# Interface mutations in an antibody Fv designed against albicidin resistance protein

The starting design was an antibody Fv whose heavy and light chains lay across a largely helical face of a bacterial albicidin resistance protein. All structures and effects on binding described here were computed, not measured.

Target sequence: MFEKYYTPEQRAQLAKRAEALGEERIREVEAEWPRLMEAVRAEMEKGTDPSAPRVQALARRWEALVEEFTGSDPGIEASLRRMYEQETTVHGINTASVRAMGEYIERALVADREEK

Starting design: VH: EVQLQESGPSLVKPSQTLSLTCSVTGDSVDNDLWSWIRKFPGNKLEYMGYIIFGDFTAYHPSLKSRISITRDTSKNQYYLQLNSVTTEDTATYYCASELYGVWGAGTTVTVSS VL: DIVLTQSPATLSVTPGDSVSLSCRASQSASKHLHWYQQKSHESPRLLIKYSNRRVSGIPSRFSGSGSGTDFTLSINSVETEDFGMYFCQQDLRPPFTFGGGTKLEIK

The predicted pose of the binder on its target:
């Protein structure tokens, strides 16, 4: 799956980043993601406005975790997006659900940037 | 708006446990990423850890063996426990909202015999 | 750890001067770099979030720039209420870290 979406150079960057983070940090991230997704899903189901403080806090956390994975590399971010657009599951998680949450989070981030 | 206020002892003896309370008004303690931060003599700031989702915590690696952050939704408070303190733990302790960038007034804790 | 190094340690200026404060990260913090002001006997106040986004209520004379490893806080025409300590902080990668601070003082 990773070979389909990531270049050899990108996979090398990700492996180096994983080594630098270490197993303990990787486990912490893996533990946080299910909790974050559950919280985001709950707010979406309630119809909470993306500008609300609760959603803003979730969006900040979501963005930070993604950027810790991607290193803010635009190519890796594009590869990640393409993988979730084209696969039906990633790591046992339904990608349509993750994309819906990501769209909701993006609306929250846009709302935060437009705050005056 | 959102306000935070620390409370707890100002003097703690070495080897004891430091326990601090942060009282939150203007938002729910369950709605944000809530932090404990301390400022040492000499103006050095250290991010100690946070609590999010009501029960998910992350701690500074150097403190991980002796720190605990918890919350009580009914009182709208969250707490710091730091075990086995030494004089090196003498600092001003702040609670903070990460989303709003708002900090409490701070409480100075001296660790001395 | 991402180490944040602020320079200069002290900056002495006259009100009306324009100044720049530097924060350099030992590895990329992307745009997850925030600036705080702490005046004597006060708690820190968030000025700039995400490198260049001024917080509501912060005067327009404050601005931020940079990404990755090099960040700058600029104050155009310093006012007397601006004297105090300035800290940068990153929250991209745990442990989250602060810079050592820049003291802005009256000449």
């Amino acid at each position: 799956m990773f070979e389909k979406y990531y270049t050899p150079e990108q996979r090398a960057q990700l492996a180096k980043r994983a080594e630098a983070l270490g197993e303990e940090r990787i486990r912490e991230v893996e533990a946080e993601w299910p909790r974050l997704m559950e919280a985001v899903r709950a707010e979406m189901e309630k119809g909470t406005d993306p500008s609300a403080p609760r959603v803003q806090a979730l969006a900040r956390r979501w963005e930070a975790l993604v950027e810790e994975f991607t290193g803010s590399d635009p190519g890796i971010e594009a590869s990640l997006r393409r993988m979730y657009e084209q696969e039906t599951t990633v790591h046992g998680i339904n990608t349509a659900s993750v994309r819906a949450m990501g769209e909701y989070i993006e609306r929250a981030l846009v709302a935060d940037r437009e705050e005056k | 708006e959102v306000q935070l206020q620390e409370s707890g002892p100002s003097l703690v003896k070495p080897s004891q446990t430091l326990s601090l309370t942060c009282s939150v008004t203007g938002d729910s303690v369950d709605n944000d990423l809530w932090s404990w931060i301390r400022k040492f003599p000499g103006n050095k700031l250290e991010y100690m850890g946070y609590i999010i989702f009501g029960d998910f915590t992350a701690y500074h690696p150097s403190l991980k063996s002796r720190i605990s952050i918890t919350r009580d939704t009914s009182k709208n408070q969250y707490y710091l426990q730091l075990n086995s303190v030494t004089t090196e733990d003498t600092a001003t302790y702040y609670c903070a909202s990460e989303l709003y960038g708002v900090w409490g007034a701070g409480t100075t804790v001296t660790v001395s015999s | 750890d991402i180490v944040l190094t602020q320079s200069p340690a002290t900056l002495s200026v006259t009100p009306g001067d324009s100044v720049s404060l530097s924060c350099r990260a030992s590895q990329s913090a992307s745009k997850h770099l925030h600036w705080y002001q702490q005046k004597s006997h006060e708690s820190p106040r968030l000025l700039i979030k995400y490198s260049n986004r001024r917080v509501s209520g912060i005067p327009s004379r404050f601005s931020g720039s940079g990404s990755g490893t090099d960040f700058t806080l600029s104050i155009n025409s310093v006012e007397t209420e601006d004297f105090g300590m300035y800290f940068c902080q990153q929250d991209l990668r745990p442990p989250f870290t602060f810079g050592g601070g820049t003291k802005l003082e009256i000449k």

Residues were numbered sequentially along each chain, not by an antibody scheme. Binder residues are labelled heavy or light; all others belong to the target.

Heavy Phe53 rested against Arg35, Leu36, Ala39 and Leu58, with heavy Phe56 covering Ala31 and Glu32 and heavy Leu99 meeting Pro53 and Gln56. Light Ser30 and light His32 hydrogen-bonded to Glu67, and light Tyr50 lay against Arg60. Salt bridges included heavy Asp55 with Arg35, light Asp91 with Arg60, and light Arg53 with Asp112. This design was the first baseline, the best design so far against which a variant was judged.

## Variant 1

The binder was changed by heavy p.Asn31Asp and p.Leu99Gly with light p.Lys31Tyr and p.Pro94Ser. What followed was a severe predicted impairment of binding. Previously, heavy Asn31 had touched Arg54, heavy Leu99 had met Pro53 and Gln56, and light Pro94 had met Arg25; light Lys31 had no consistent partner. The variant could not be placed reliably, so no new contacts could explain the loss. It was discarded.

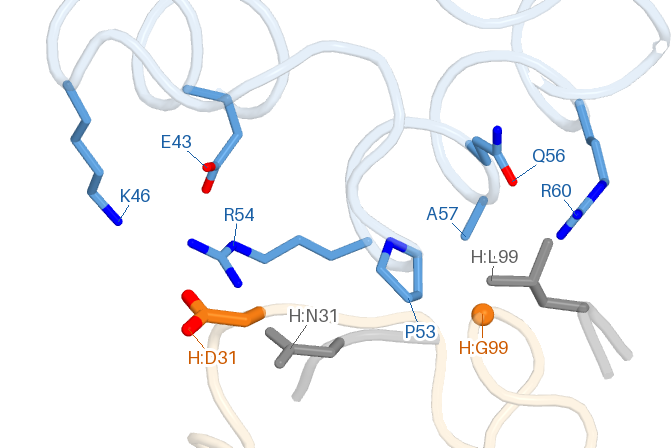
Heavy p.Asn31Asp and p.Leu99Gly with target Pro53, Arg54 and Gln56, showing old side chains in gray, new ones in orange and target residues in blue. Throughout, dashed lines are the polar contacts of just the one model drawn; some don't hold up in repeat predictions, and the text doesn't count them.

## Variant 2

Compared with the baseline, the binder carrying heavy p.Asn31Trp and p.Ile52Tyr with light p.His32Trp and p.Arg53Glu showed a large loss of predicted affinity and was rejected. The new aromatics kept their predecessors' partners, heavy Tyr52 adding Glu32 and light Trp32 adding Arg60. Light Glu53 paired with Arg60 but faced Asp112 with a like charge, and heavy Asp55 lost Arg35. Repulsion and crowding were both plausible, but could not be separated.

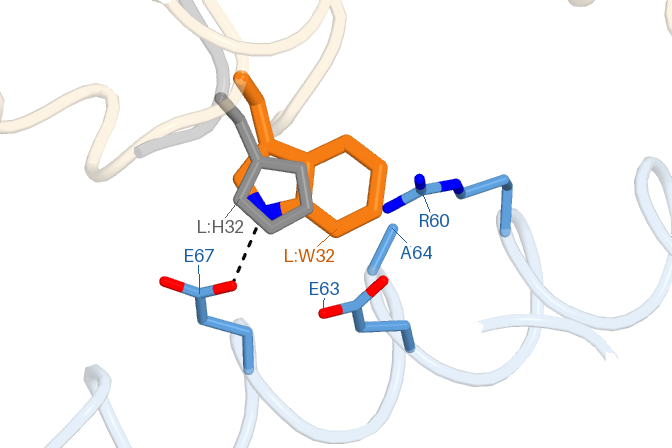
Light p.His32Trp with target Arg60, Glu63, Ala64 and Glu67.

## Variant 3

Carrying light p.Ser30Val, the binder was predicted to attach more firmly, and it became the baseline. In CDR-L1, serine's hydrogen bonds to Glu67 and Ser72 gave way to valine packing against the target loop at Gly71 and Ser72. Light Leu92 also gained Glu68, and heavy Phe53 gained Glu32. A small nonpolar group may have suited this loop better than a hydroxyl, whose hydrogen bonds compete with water.

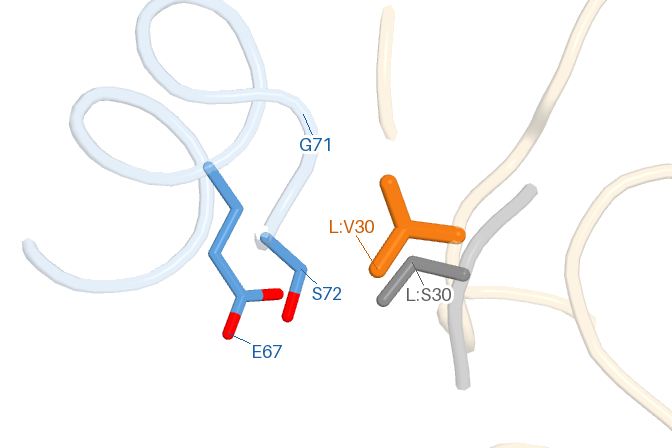
Light p.Ser30Val with target Glu67, Gly71 and Ser72.

## Variant 4

The light p.Asp91Thr mutation boosted predicted affinity and was carried forward. In the baseline, this CDR-L3 aspartate no longer bridged to Arg60 and only grazed Ala64, as did the threonine. Elsewhere, heavy Tyr50 gained a hydrogen bond to Glu32 and light Tyr50 regained Arg60, while light Lys49 lost its bridge to Asp112. The benefit appeared indirect, perhaps arising from removal of an unpaired charge.

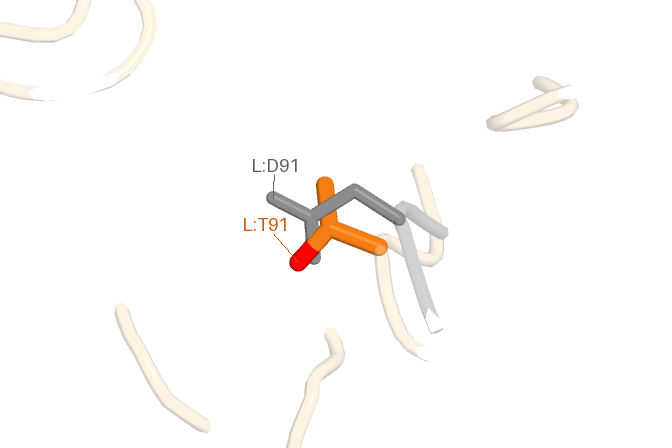
Light p.Asp91Thr, with no target residue near enough to draw.

## Variant 5

Following heavy p.Tyr100Leu with light p.Tyr50Asp, p.Arg53His and p.Leu92Asn, the modelled complex was far less stable, and the baseline stood. Heavy Tyr100 had only brushed Pro53, but light Tyr50 had engaged Arg60, light Arg53 had held Asp112 and Arg113, and light Leu92 had covered Glu67 and Glu68. No dependable binding arrangement emerged, leaving the cause unresolved.

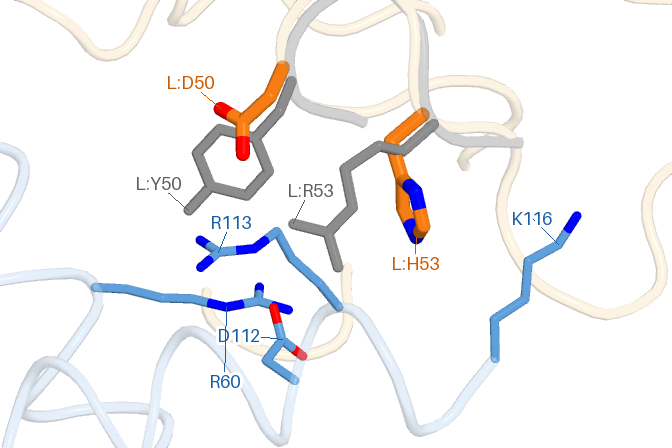
Light p.Arg53His and p.Tyr50Asp, superimposed on the earlier design's pose, with target Arg60, Asp112 and Arg113.

## Variant 6

Changing the binder by light p.His32Arg greatly impaired predicted binding, so histidine was retained. In CDR-L1, histidine had packed against Glu63 and Ala64 and hydrogen-bonded to Glu67. Arginine formed salt bridges with both glutamates, but light Tyr50 lost Arg60 and light Leu92 lost Glu68. The longer side chain may have disturbed neighbouring packing at a cost that charge pairing could not repay.

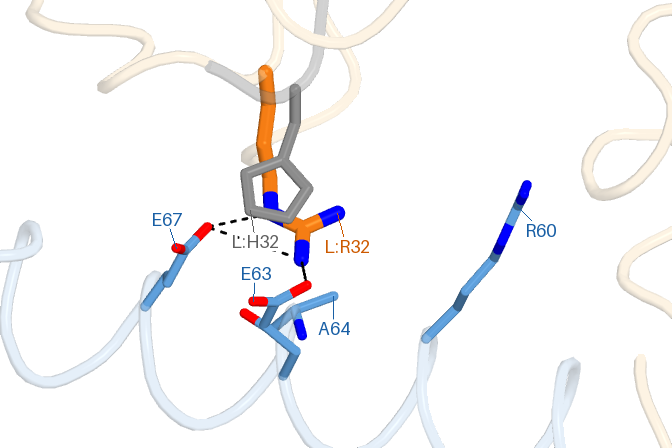
Light p.His32Arg with target Arg60, Glu63, Ala64 and Glu67.

## Variant 7

Relative to the baseline, the binder carrying heavy p.Phe56His and p.Leu99Gln with light p.Arg53Ser and p.Phe96Gln showed a large loss of computed affinity and was dropped. Heavy Gln99 touched Ala57 in place of Pro53, Gln56 and Arg60, and light Ser53 exchanged Asp112 and Arg113 for Lys116. Heavy His56 added a hydrogen bond to the Glu28 backbone, while light Gln96 lost a marginal contact with Arg61. No single mutation could be blamed.

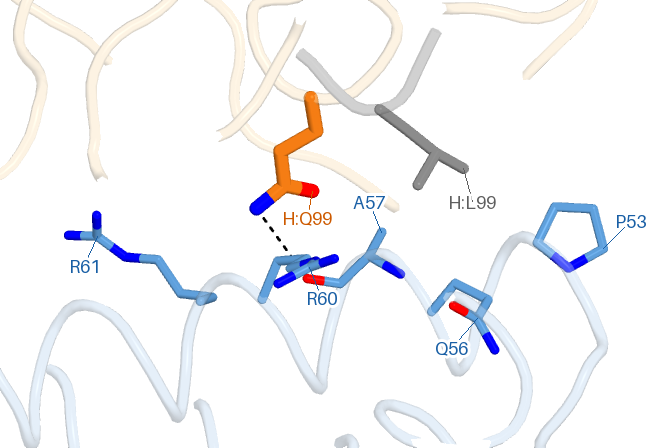
Heavy p.Leu99Gln with target Pro53, Gln56, Ala57 and Arg60.

## Variant 8

With heavy p.Glu98Asp, the binder was expected to attach about as firmly as before, and the mutation was not kept. The CDR-H3 glutamate had scarcely reached Arg60, whereas aspartate made a salt bridge and a backbone hydrogen bond with it. The cost of stripping water from these groups may have offset their attraction.

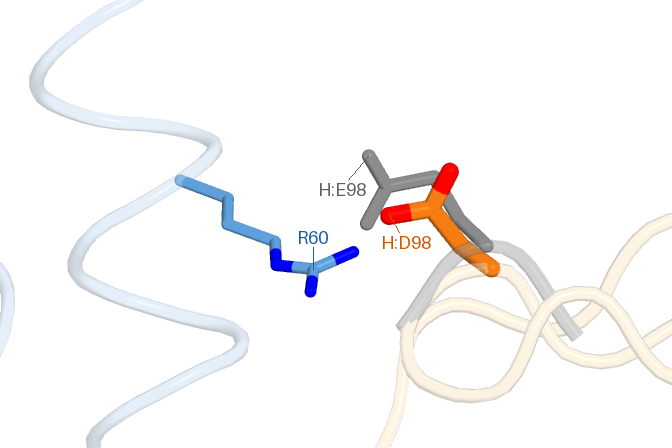
Heavy p.Glu98Asp with target Arg60.

## Variant 9

The light p.Asn52Ser mutation left predicted affinity essentially unchanged and was not adopted. Neither small polar residue made lasting contact with the target from this CDR-L2 position, consistent with the neutral result.

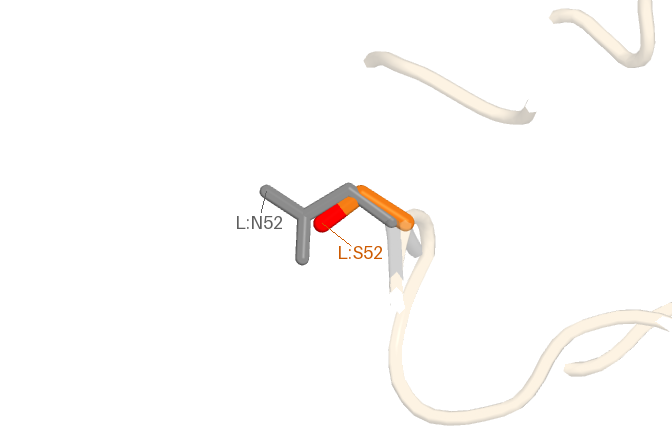
Light p.Asn52Ser, with no target residue near enough to draw.

## Variant 10

Following light p.Pro94Arg, the modelled complex was about equally stable, so proline remained in CDR-L3. Arginine preserved the packing against Arg25, hydrogen-bonded to the Glu28 backbone and bridged to Glu32. However, it brought positive charge near Arg25 and Arg61, and heavy Ile52 lost Arg61. Gains and penalties probably cancelled on this patch of mixed charge.

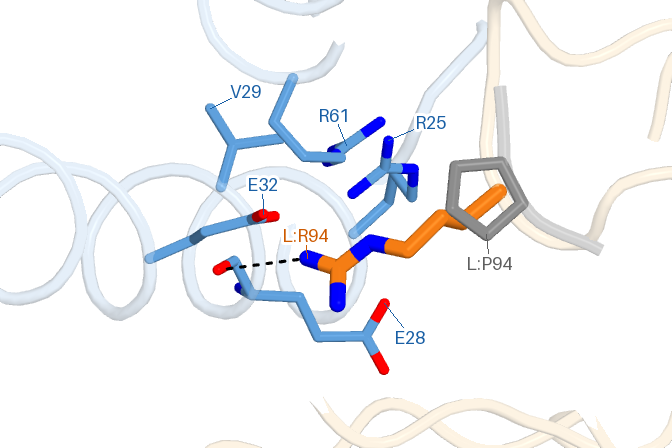
Light p.Pro94Arg with target Arg25, Glu28, Glu32 and Arg61.

## Variant 11

The binder was altered by light p.Arg93His, with no net effect predicted for binding. This CDR-L3 histidine retained arginine's contacts with Leu21 and Arg25, and hydrogen-bonded to Glu68 instead of packing against it. Either residue apparently served, and the baseline was unchanged.

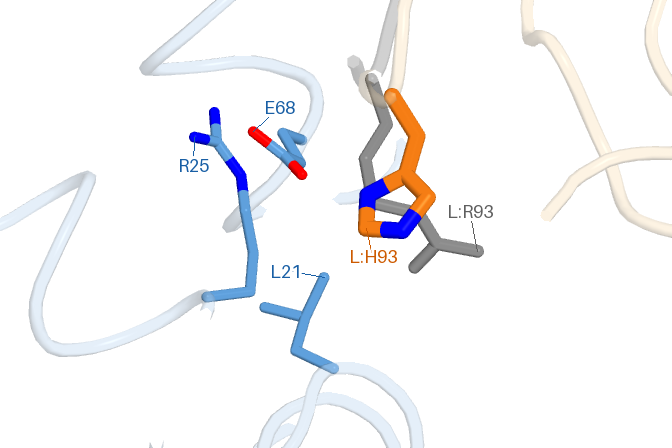
Light p.Arg93His with target Leu21, Arg25 and Glu68.

## Variant 12

Against the baseline, the binder carrying heavy p.Asp30Glu, p.Tyr50His and p.Phe53Tyr with light p.Val55Ala showed a gain in predicted affinity, and all four mutations were carried forward. In CDR-H2, heavy Tyr53 kept most of phenylalanine's packing, lost Ala39 and added a hydrogen bond to Glu32. Heavy Glu30 and heavy His50 gave up hydrogen bonds to Arg54 and Glu32, respectively, while light position 55 remained without steady contact. Glu32 thus changed hydrogen-bonding partners, although no mutation's contribution was isolated.

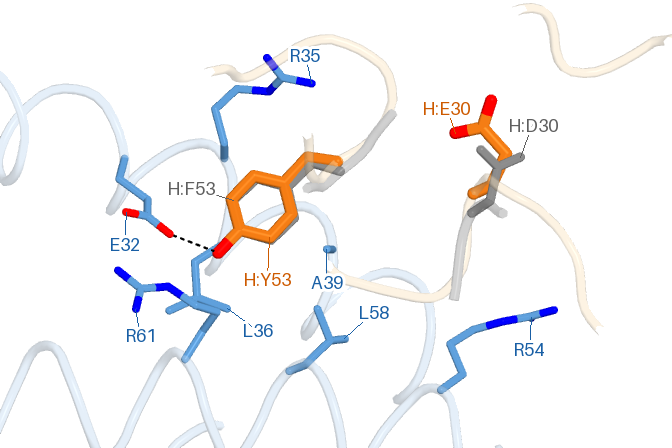
Heavy p.Phe53Tyr and p.Asp30Glu with target Glu32, Arg35, Leu36, Arg54 and Leu58.

## Variant 13

Carrying heavy p.Asn31Val, p.Tyr53Met, p.Leu99Lys and p.Tyr100Phe, the binder was predicted to attach far less firmly and was set aside. Heavy Met53 touched Ala39 and Leu58 but relinquished Glu32, Arg35 and Leu36. Heavy Lys99 lost Pro53, Gln56 and Ala57 and placed a positive charge beside Arg60. Heavy Val31 still met Arg54, whereas heavy Phe100 lost a faint contact with Pro53. Reduced packing and repulsion may both have contributed.

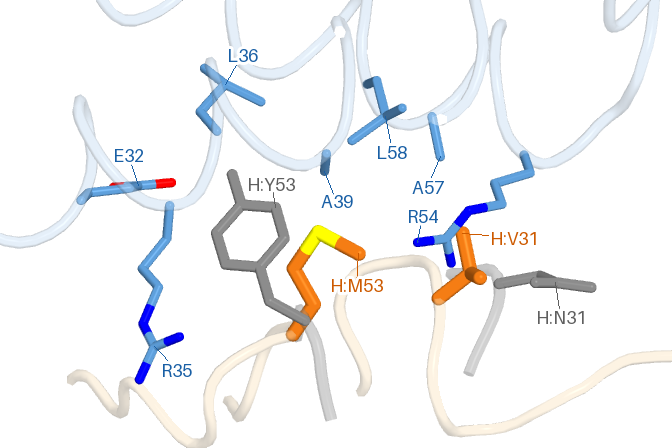
Heavy p.Tyr53Met and p.Asn31Val with target Glu32, Arg35, Ala39, Arg54 and Leu58.

## Variant 14

The light p.Leu92Ala mutation compromised predicted affinity and was rejected. From CDR-L3, leucine had spanned Ala64, Glu67 and Glu68, whereas alanine only skimmed Arg61, Ala64 and Glu68. This suggested that even an acidic helix rewarded nonpolar bulk, since glutamate side chains offer methylene groups for packing.

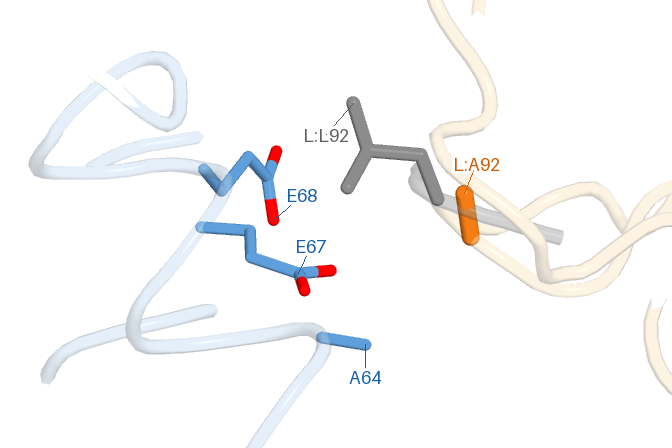
Light p.Leu92Ala with target Ala64, Glu67 and Glu68.

## Variant 15

After heavy p.Asp55Glu, the complex had much the same computed stability, and aspartate was retained. The CDR-H2 salt bridge to Arg35 dwindled to a glancing contact, while heavy Leu33 gained Arg61. Either the bridge contributed little or the new packing may have compensated.

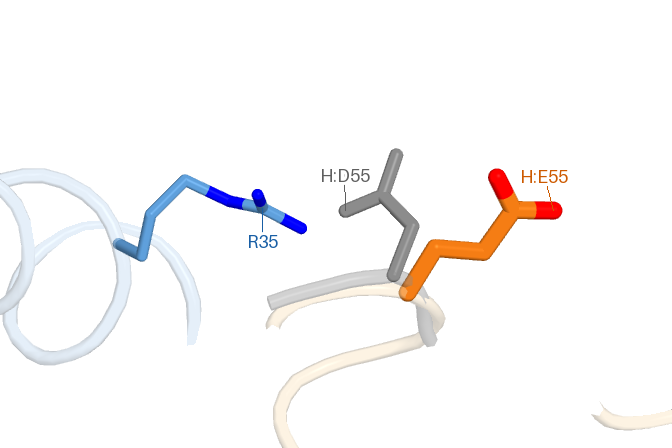
Heavy p.Asp55Glu with target Arg35.

## Variant 16

The binder was changed by heavy p.Phe56Tyr, and no appreciable effect on predicted binding followed. The CDR-H2 ring stayed on Glu32 but exchanged Ala31 for Arg35, while light Pro94 lost Arg25. The hydroxyl found no hydrogen-bonding partner on the target, which may explain the result. Phenylalanine was kept.

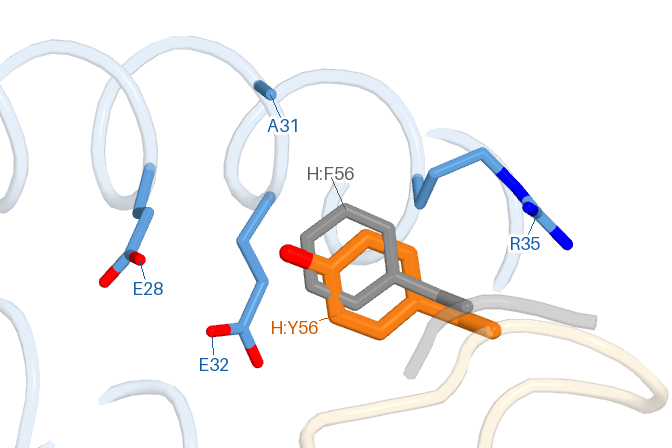
Heavy p.Phe56Tyr with target Glu28, Ala31, Glu32 and Arg35.

## The resulting design and the target's preferences

Variant 12 was the best design overall, with a confidently modelled interface and far better predicted binding than the start. It combined light p.Ser30Val, p.Val55Ala and p.Asp91Thr with heavy p.Asp30Glu, p.Tyr50His and p.Phe53Tyr.

Final design: VH: EVQLQESGPSLVKPSQTLSLTCSVTGDSVENDLWSWIRKFPGNKLEYMGHIIYGDFTAYHPSLKSRISITRDTSKNQYYLQLNSVTTEDTATYYCASELYGVWGAGTTVTVSS VL: DIVLTQSPATLSVTPGDSVSLSCRASQSAVKHLHWYQQKSHESPRLLIKYSNRRASGIPSRFSGSGSGTDFTLSINSVETEDFGMYFCQQTLRPPFTFGGGTKLEIK

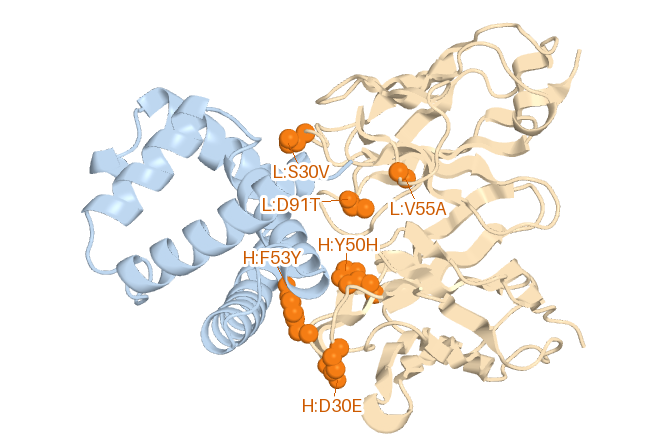
The final complex, with the target in pale blue, the binder in pale orange and side chains differing from the start as orange spheres.

On the evidence of single mutations, the predictions favored a small nonpolar residue at light 30 beside Gly71, neutral threonine over aspartate at light 91, and leucine-sized bulk at light 92 across Ala64, Glu67 and Glu68. They also favored compact histidine at light 32, hydrogen-bonded to Glu67.

Less certainly, because these positions changed only in combination, they favored an aromatic at heavy 53 against Glu32, Arg35, Leu36 and Leu58, leucine at heavy 99 along the helix from Pro53 to Arg60, tyrosine at light 50 against Arg60, and arginine at light 53 opposite Asp112.

The predictions argued against lengthening light 32 or trimming light 92 and, more tentatively, against placing an acid beside Asp112 or a base at heavy 99 beside Arg60. Single mutations that added salt bridges brought no predicted gain: although this surface was rich in charge, the models favored well-fitted packing over additional ion pairs.